The target was Tgr7_3126, a YcgL domain-containing protein from Gammaproteobacteria, and the binder was an antibody Fv.

Target sequence, possibly a single domain of the protein: MQVYVYKSRRKPDTYIYLARKDDFEVIPAPLKQVFGTPEFTLEFELTPERTLAQEDPESVLASLRERGFHLQMPPQNERPL

Starting design: VH: QVQLVQSGAEVKKPGASVKVSCKAFGYSVTDSFMHWVRQAPGQGLEWVGWILPWVGITNYAQKFQGRVTMTRDTSISTAYMELSRLRSDDTAVYYCARLGMEGLALDIWGQGTMVTVSS VL: DIQMTQSPSSVSASVGDRVTIACRASESIDDDLNWYQQRPGKAPQLLIYAADNLHSGVPSRFSGSGSGTDFTLTINSLQPEDFATYYCQQGDDFSLTFGGGTKLEIK

Structure prediction before any mutation:
Amino acid sequence: MQVYVYKSRRKPDTYIYLARKDDFEVIPAPLKQVFGTPEFTLEFELTPERTLAQEDPESVLASLRERGFHLQMPPQNERPL
Amino acid sequence: QVQLVQSGAEVKKPGASVKVSCKAFGYSVTDSFMHWVRQAPGQGLEWVGWILPWVGITNYAQKFQGRVTMTRDTSISTAYMELSRLRSDDTAVYYCARLGMEGLALDIWGQGTMVTVSS
Amino acid sequence: DIQMTQSPSSVSASVGDRVTIACRASESIDDDLNWYQQRPGKAPQLLIYAADNLHSGVPSRFSGSGSGTDFTLTINSLQPEDFATYYCQQGDDFSLTFGGGTKLEIK
Repeated sequence: MQVYVYKSRRKPDTYIYLARKDDFEVIPAPLKQVFGTPEFTLEFELTPERTLAQEDPESVLASLRERGFHLQMPPQNERPL
Repeated sequence: QVQLVQSGAEVKKPGASVKVSCKAFGYSVTDSFMHWVRQAPGQGLEWVGWILPWVGITNYAQKFQGRVTMTRDTSISTAYMELSRLRSDDTAVYYCARLGMEGLALDIWGQGTMVTVSS
Repeated sequence: DIQMTQSPSSVSASVGDRVTIACRASESIDDDLNWYQQRPGKAPQLLIYAADNLHSGVPSRFSGSGSGTDFTLTINSLQPEDFATYYCQQGDDFSLTFGGGTKLEIK
């Protein structure tokens, strides 16, 4: 699946992946408000086998198929159980 | 006319769970992020997490990760926060608050729900 | 997480006084700083958003200033209803952090 990645200038280390380039209408309005103006960063082919730095590729693919977008938030340090 | 109304006070034993509701009036709960903030007696405000009700995406403070679950029922414009494995230091007033359009600030707060955890 | 340090923790003042409350962020948050007022037994209420913008209905005796890491709430000519606790808050990284609060008491 071809995916299109946009970064937030307002929120550090925050990205939205889209299943279609510039298809911002699939993003909930309150999320668009928080994210700010999207800045296109890159596009690539995402497969279940592709390694992503911070995300599980199967979870990203599922989100893109279900909603048309995926929100990547900054990684957290140690997490309590 | 815009208002958040929370469920009533709860008394729980340690180890139990509590689920607090927050119903939105005068707007749809799907129009904004919903935050949860707690305040122990005589203490300051502590952020618990948020939910984006339209899609159900959540983000929790690290301290509550693994013990808190935020959900919603958009058909009745209601958000929920469930806190499990309660302990005495979870005794607090729990507020819901929406993220408003101005400055990304919490512009409408619920009245608060007192949760008391005592053995 | 970004830590918010609020000072003083309490202040005593008289009606008509001018009071200044400080809030410091552990790293730059630009102008993503909000102020809330909480009267005893009540939920917090938004007072100032984005460092220096008054929320609708807030009296002009309240003002905010600052950017980056150092922020100030000023109350000119205190009124009886202003005796409350004040909190600063930031939300720059999808999480929210509140300052410890400043309790404003009548002298």

The site combined a largely hydrophobic stretch from Pro28 to Val34, a loop bearing Arg10 and Lys11, and a surface including Arg67, Phe69, Met73 and Gln76. Target residues are written without a prefix, while H: and L: mark the binder's heavy and light chains, each numbered sequentially. All structures were computed, and every effect reflects a prediction model's assessment of the interface rather than a measurement.

## H:S32I

In CDR-H1, H:Ser32 only grazed Pro30 before the substitution H:S32I. The mutant scored far below the starting design and could not be placed reliably on the target. A bulky, branched side chain may have crowded the loop, although the faint original contact did not explain so large a loss.

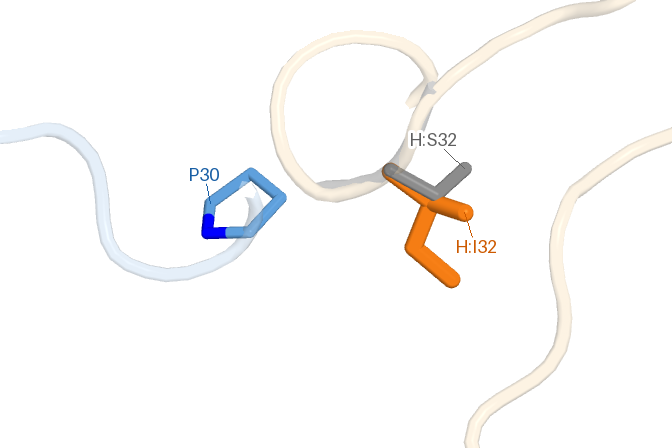
H:S32I beside target Pro30, with the old side chain in gray, the new one in orange and target residues in blue. Each close-up shows one of several predicted models, with close polar atoms joined by dashes; some don't hold up in repeat predictions, and the text doesn't count them.

## H:F33I

The neighbouring H:Phe33 rested against Pro30, Leu31 and Val34, and H:F33I exchanged its ring for a smaller aliphatic group. This mutant also scored far below the starting design. No dependable complex was predicted, suggesting that hydrophobicity alone was insufficient and that this helical patch needed the breadth of the ring.

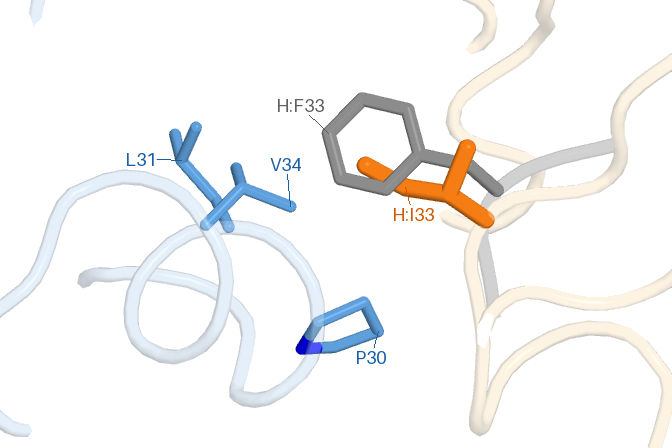
H:F33I with target Pro30, Leu31 and Val34.

## H:G100P

H:G100P placed proline in CDR-H3, at a glycine with no persistent target contact. The result scored well below the starting design, and its placement was uncertain. Proline restricts the backbone and removes an amide hydrogen, so it may have distorted the loop that presented H:Met101 to Gln33.

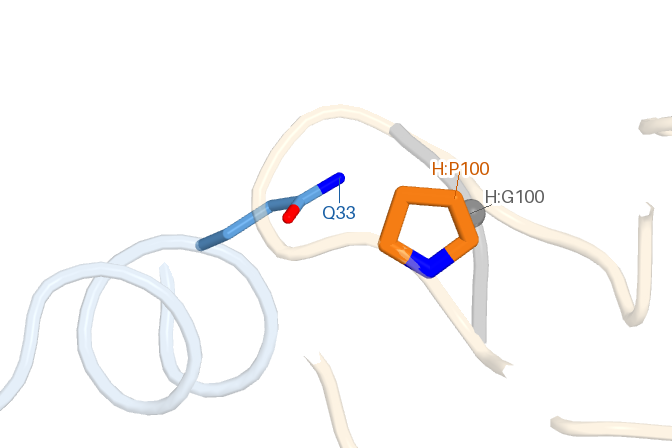
H:G100P laid onto the earlier design's pose, near target Gln33.

## H:L52H and H:N59T

Two CDR-H2 substitutions came together: H:L52H at a leucine lying against Pro28, Pro30 and Leu31, and H:N59T at an asparagine that touched Met73 and hydrogen-bonded to Gln76. The pair scored far below the starting design, leaving no trustworthy contacts to inspect. Histidine may have been too polar for its patch, or threonine too short to reach Gln76, but their effects could not be separated.

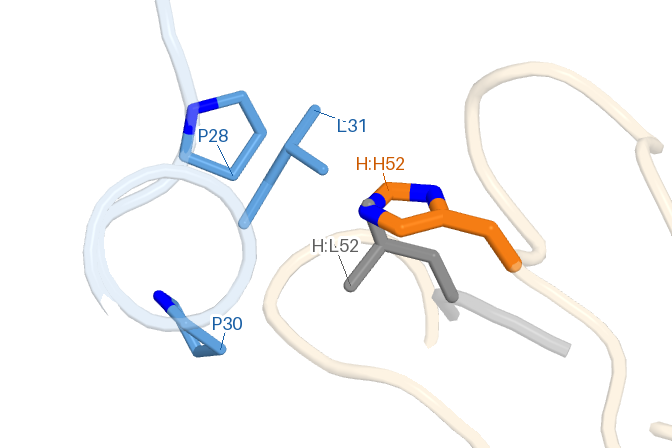
H:L52H with target Pro28, Pro30 and Leu31.

## H:T58V

H:Thr58 made only glancing contact with Met73, and H:T58V replaced its hydroxyl with a methyl group. The mutant scored about level with the starting design, which was retained. Valine remained just as peripheral, probably explaining the tolerance, and a new backbone hydrogen bond from H:Val55 to Arg67 brought no evident benefit.

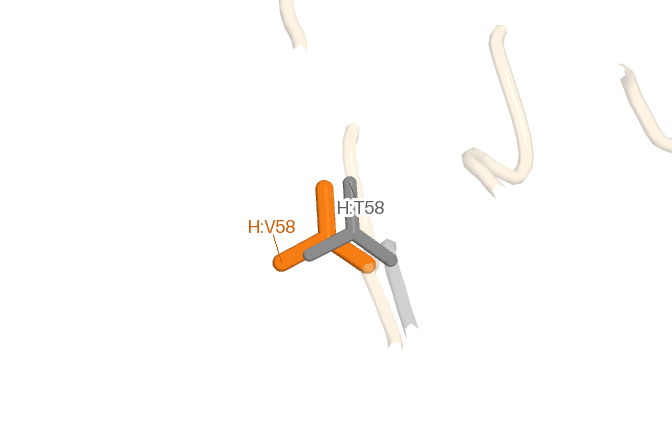
H:T58V, with no target residue close enough to be drawn.

## L:F94W

In CDR-L3, L:Phe94 sat among Lys11, Thr14, Val34 and Met73, and L:F94W enlarged its aromatic ring system. This mutant scored far above the starting design and became the best design so far.

Tryptophan kept those contacts, reached Leu71 and formed a hydrogen bond with Thr14, while the L:Asp93 backbone gained one with Lys11. The indole probably suited this pocket because it offered both a broader nonpolar surface and an NH donor that phenylalanine lacks.

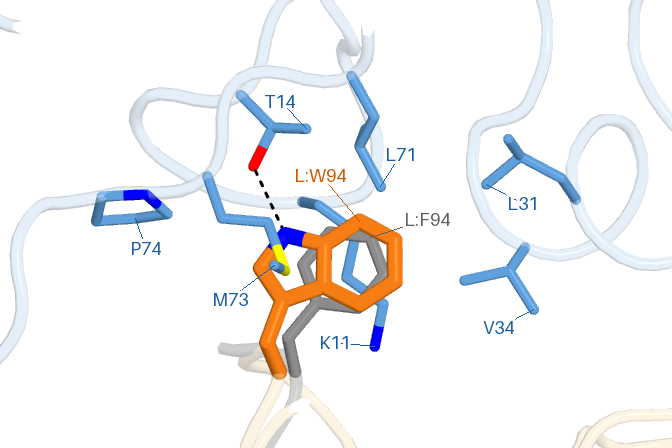
L:F94W among target Lys11, Thr14, Val34, Leu71 and Met73.

## L:W94A

L:W94A reduced the same side chain to a methyl group, removing the ring that bonded to Thr14 and touched Lys11, Val34, Leu71 and Met73. Against the best design so far, the mutant scored far lower, and tryptophan stayed. The model found no convincing arrangement of the complex, presumably because alanine left the pocket largely empty.

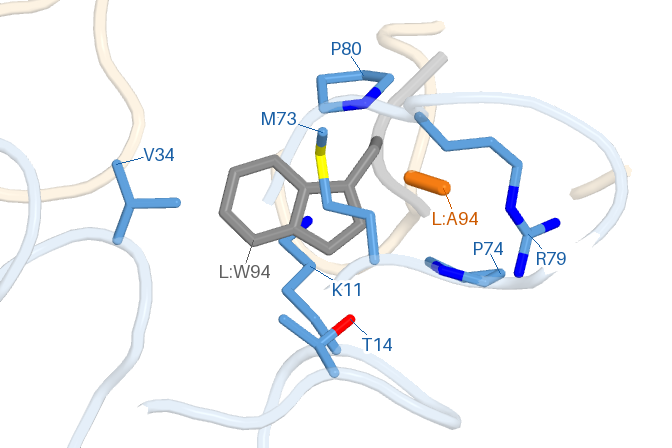
L:W94A with target Lys11, Thr14, Val34, Met73 and Pro74.

## L:G91I and L:W94F

L:G91I altered a glycine whose backbone hydrogen-bonded to Lys11, while L:W94F restored phenylalanine in place of the tryptophan bonded to Thr14. Together they scored far below the best design so far.

L:Ile91 merely brushed Lys11. L:Phe94 retained the pocket contacts and added Leu31 but lacked the Thr14 bond, and a backbone bond from H:Tyr60 to Gln76 also disappeared. Given the earlier comparison of the two rings, the reversion could have accounted for the loss, leaving the cost of isoleucine unknown.

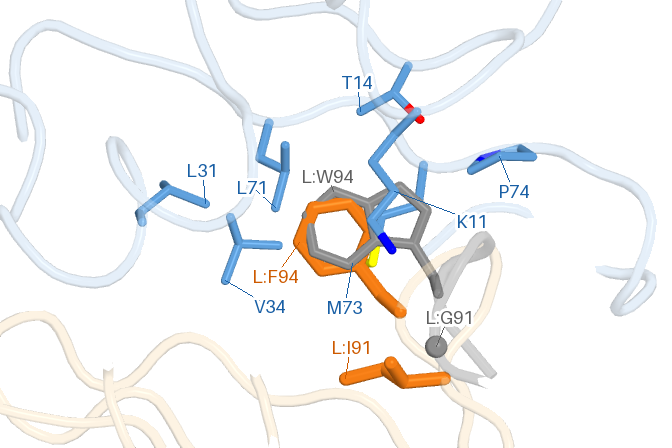
L:W94F and L:G91I with target Lys11, Thr14, Leu31, Val34, Leu71 and Met73.

## H:W54A

H:Trp54 in CDR-H2 lay against Pro28, and H:W54A removed its indole. The mutant scored above the best design so far and was carried forward, with L:Trp94 still in place. Alanine also contacted Pro28, so the contacts did not explain the gain. One possibility was that the large ring had been awkward to accommodate where a methyl group sufficed.

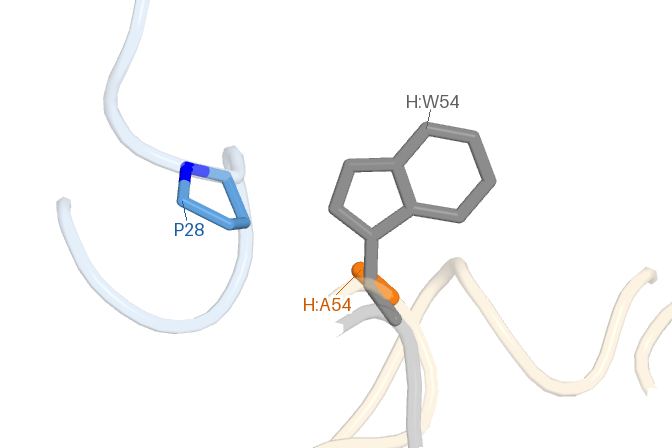
H:W54A beside target Pro28.

## L:D93G

L:D93G removed the acidic side chain of L:Asp93, which hydrogen-bonded to Lys11 through its backbone. The score was essentially unchanged from the best design so far, and the substitution was not kept. Glycine made the same bond, implying that the carboxylate had contributed little despite the nearby lysine.

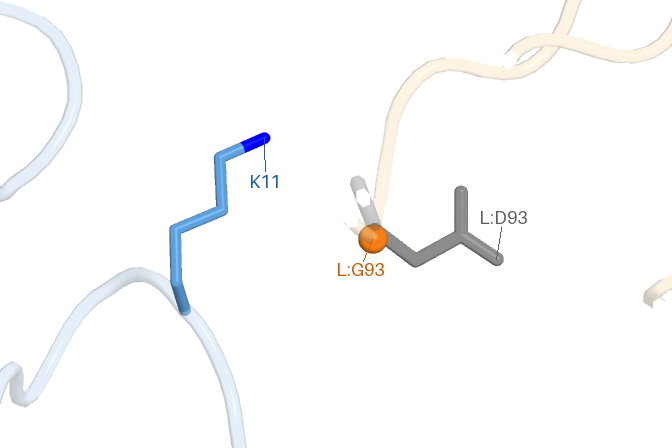
L:D93G beside target Lys11.

## H:L104T

In CDR-H3, H:Leu104 was touching Arg10 and Val34 when H:L104T made it smaller and more polar. This mutant scored on a par with the best design so far, and leucine was retained. Threonine had no lasting contact with the target, which suggested that packing at this position was dispensable.

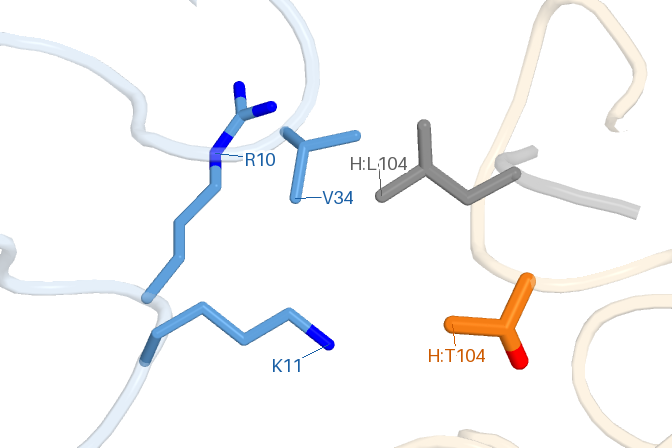
H:L104T with target Arg10, Lys11 and Val34.

## L:D92Y and L:D93T

L:D92Y and L:D93T replaced adjacent aspartates, both of which made backbone hydrogen bonds to Lys11. Scoring above the best design so far, the double mutant took its place.

Both bonds persisted, and L:Tyr92 now lay against Pro12. Aromatic rings often pack favourably on proline, making this a plausible source of the gain. Neither substitution was tested alone, however, and the threonine or the removal of negative charge might also have contributed.

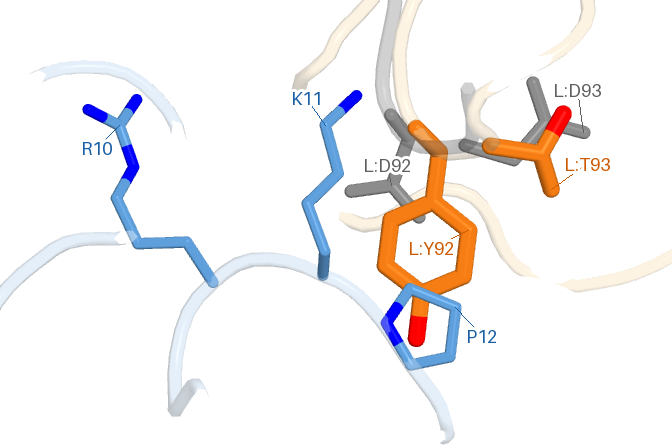
L:D92Y and L:D93T with target Arg10, Lys11 and Pro12.

## L:T93Y

L:T93Y introduced a second tyrosine where L:Thr93 bonded to Lys11 through its backbone. The mutant scored about the same as the best design so far and was not adopted. Tyrosine kept the bond and touched Pro12, and the H:Val55 backbone gained a bond to Arg67. With L:Tyr92 already against Pro12, another ring may have been redundant.

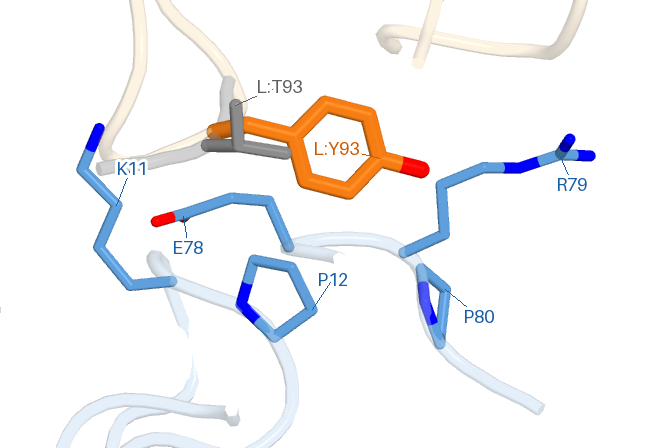
L:T93Y with target Lys11, Pro12, Glu78, Arg79 and Pro80.

## L:G91D

L:G91D added an acidic side chain to L:Gly91, another backbone partner of Lys11. It scored neither clearly above nor below the best design so far, so glycine remained. The Lys11 bond survived, while Gln33 exchanged its hydrogen bond with the H:Met101 backbone for bonds with those of H:Gly100 and H:Gly103. Aspartate thus appeared compatible with the loop, without any net advantage from its charge.

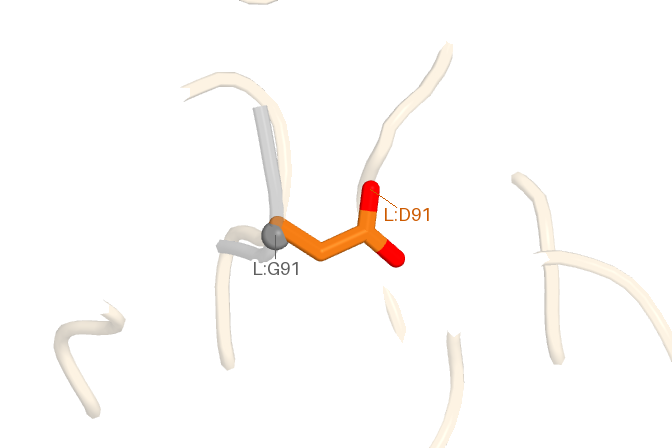
L:G91D, with no target residue near enough to be drawn.

## H:L104F

H:L104F put an aromatic ring in place of H:Leu104, which by then contacted Arg10, Gln33 and Val34. The mutant roughly matched the best design so far and was set aside. Phenylalanine touched the same residues, although the H:Met101 backbone bond to Gln33 and a contact between L:Trp94 and Pro74 were lost. As with threonine, the result pointed to a permissive position.

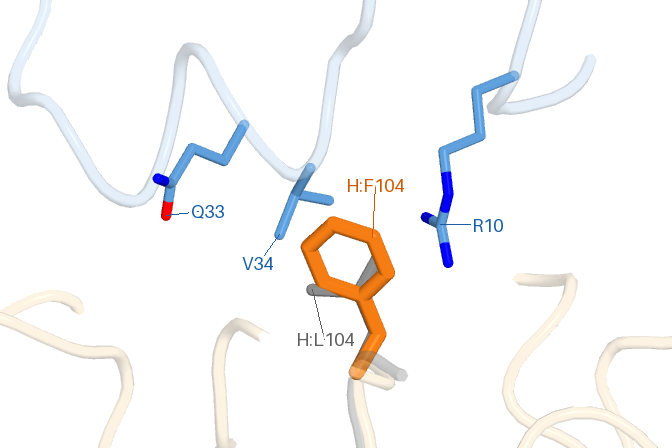
H:L104F with target Arg10, Gln33 and Val34.

## The resulting design and the target's preferences

The best design overall combined H:W54A, L:D92Y, L:D93T and L:F94W. It scored far above the starting design, and its interface was predicted with confidence.

Final design: VH: QVQLVQSGAEVKKPGASVKVSCKAFGYSVTDSFMHWVRQAPGQGLEWVGWILPAVGITNYAQKFQGRVTMTRDTSISTAYMELSRLRSDDTAVYYCARLGMEGLALDIWGQGTMVTVSS VL: DIQMTQSPSSVSASVGDRVTIACRASESIDDDLNWYQQRPGKAPQLLIYAADNLHSGVPSRFSGSGSGTDFTLTINSLQPEDFATYYCQQGYTWSLTFGGGTKLEIK

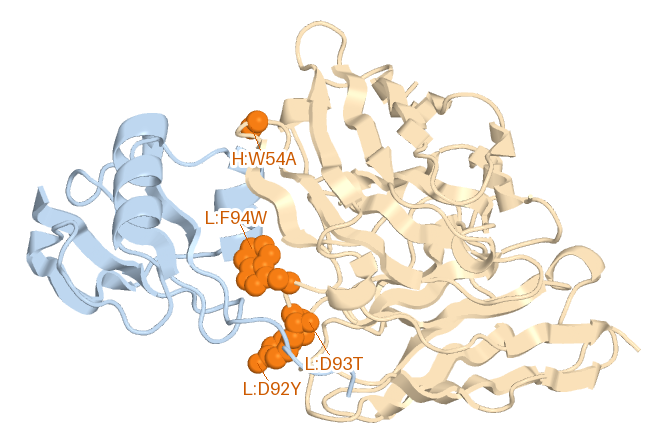
The whole final complex, with the target in pale blue, the binder in pale orange and side chains differing from the start as orange spheres.

The predictions favoured two aromatic anchors: L:Trp94, which occupied the pocket around Val34, Leu71 and Met73 while bonding to Thr14, and H:Phe33, which covered Pro30, Leu31 and Val34. CDR-H2 supplied further nonpolar contacts, including those of H:Leu52, along with a hydrogen bond from H:Asn59 to Gln76. Beside Pro28, the small H:Ala54 was preferred to tryptophan.

Lys11 was held by the backbone from L:Gly91 to L:Thr93, with no apparent need for acidic side chains, and the favoured pairing of L:Tyr92 with L:Thr93 added packing against Pro12. H:Thr58 and H:Leu104 tolerated the replacements tried, without benefit. The predictions argued against shrinking either aromatic anchor, replacing H:Ser32 with isoleucine or H:Gly100 with proline, and combining H:L52H with H:N59T.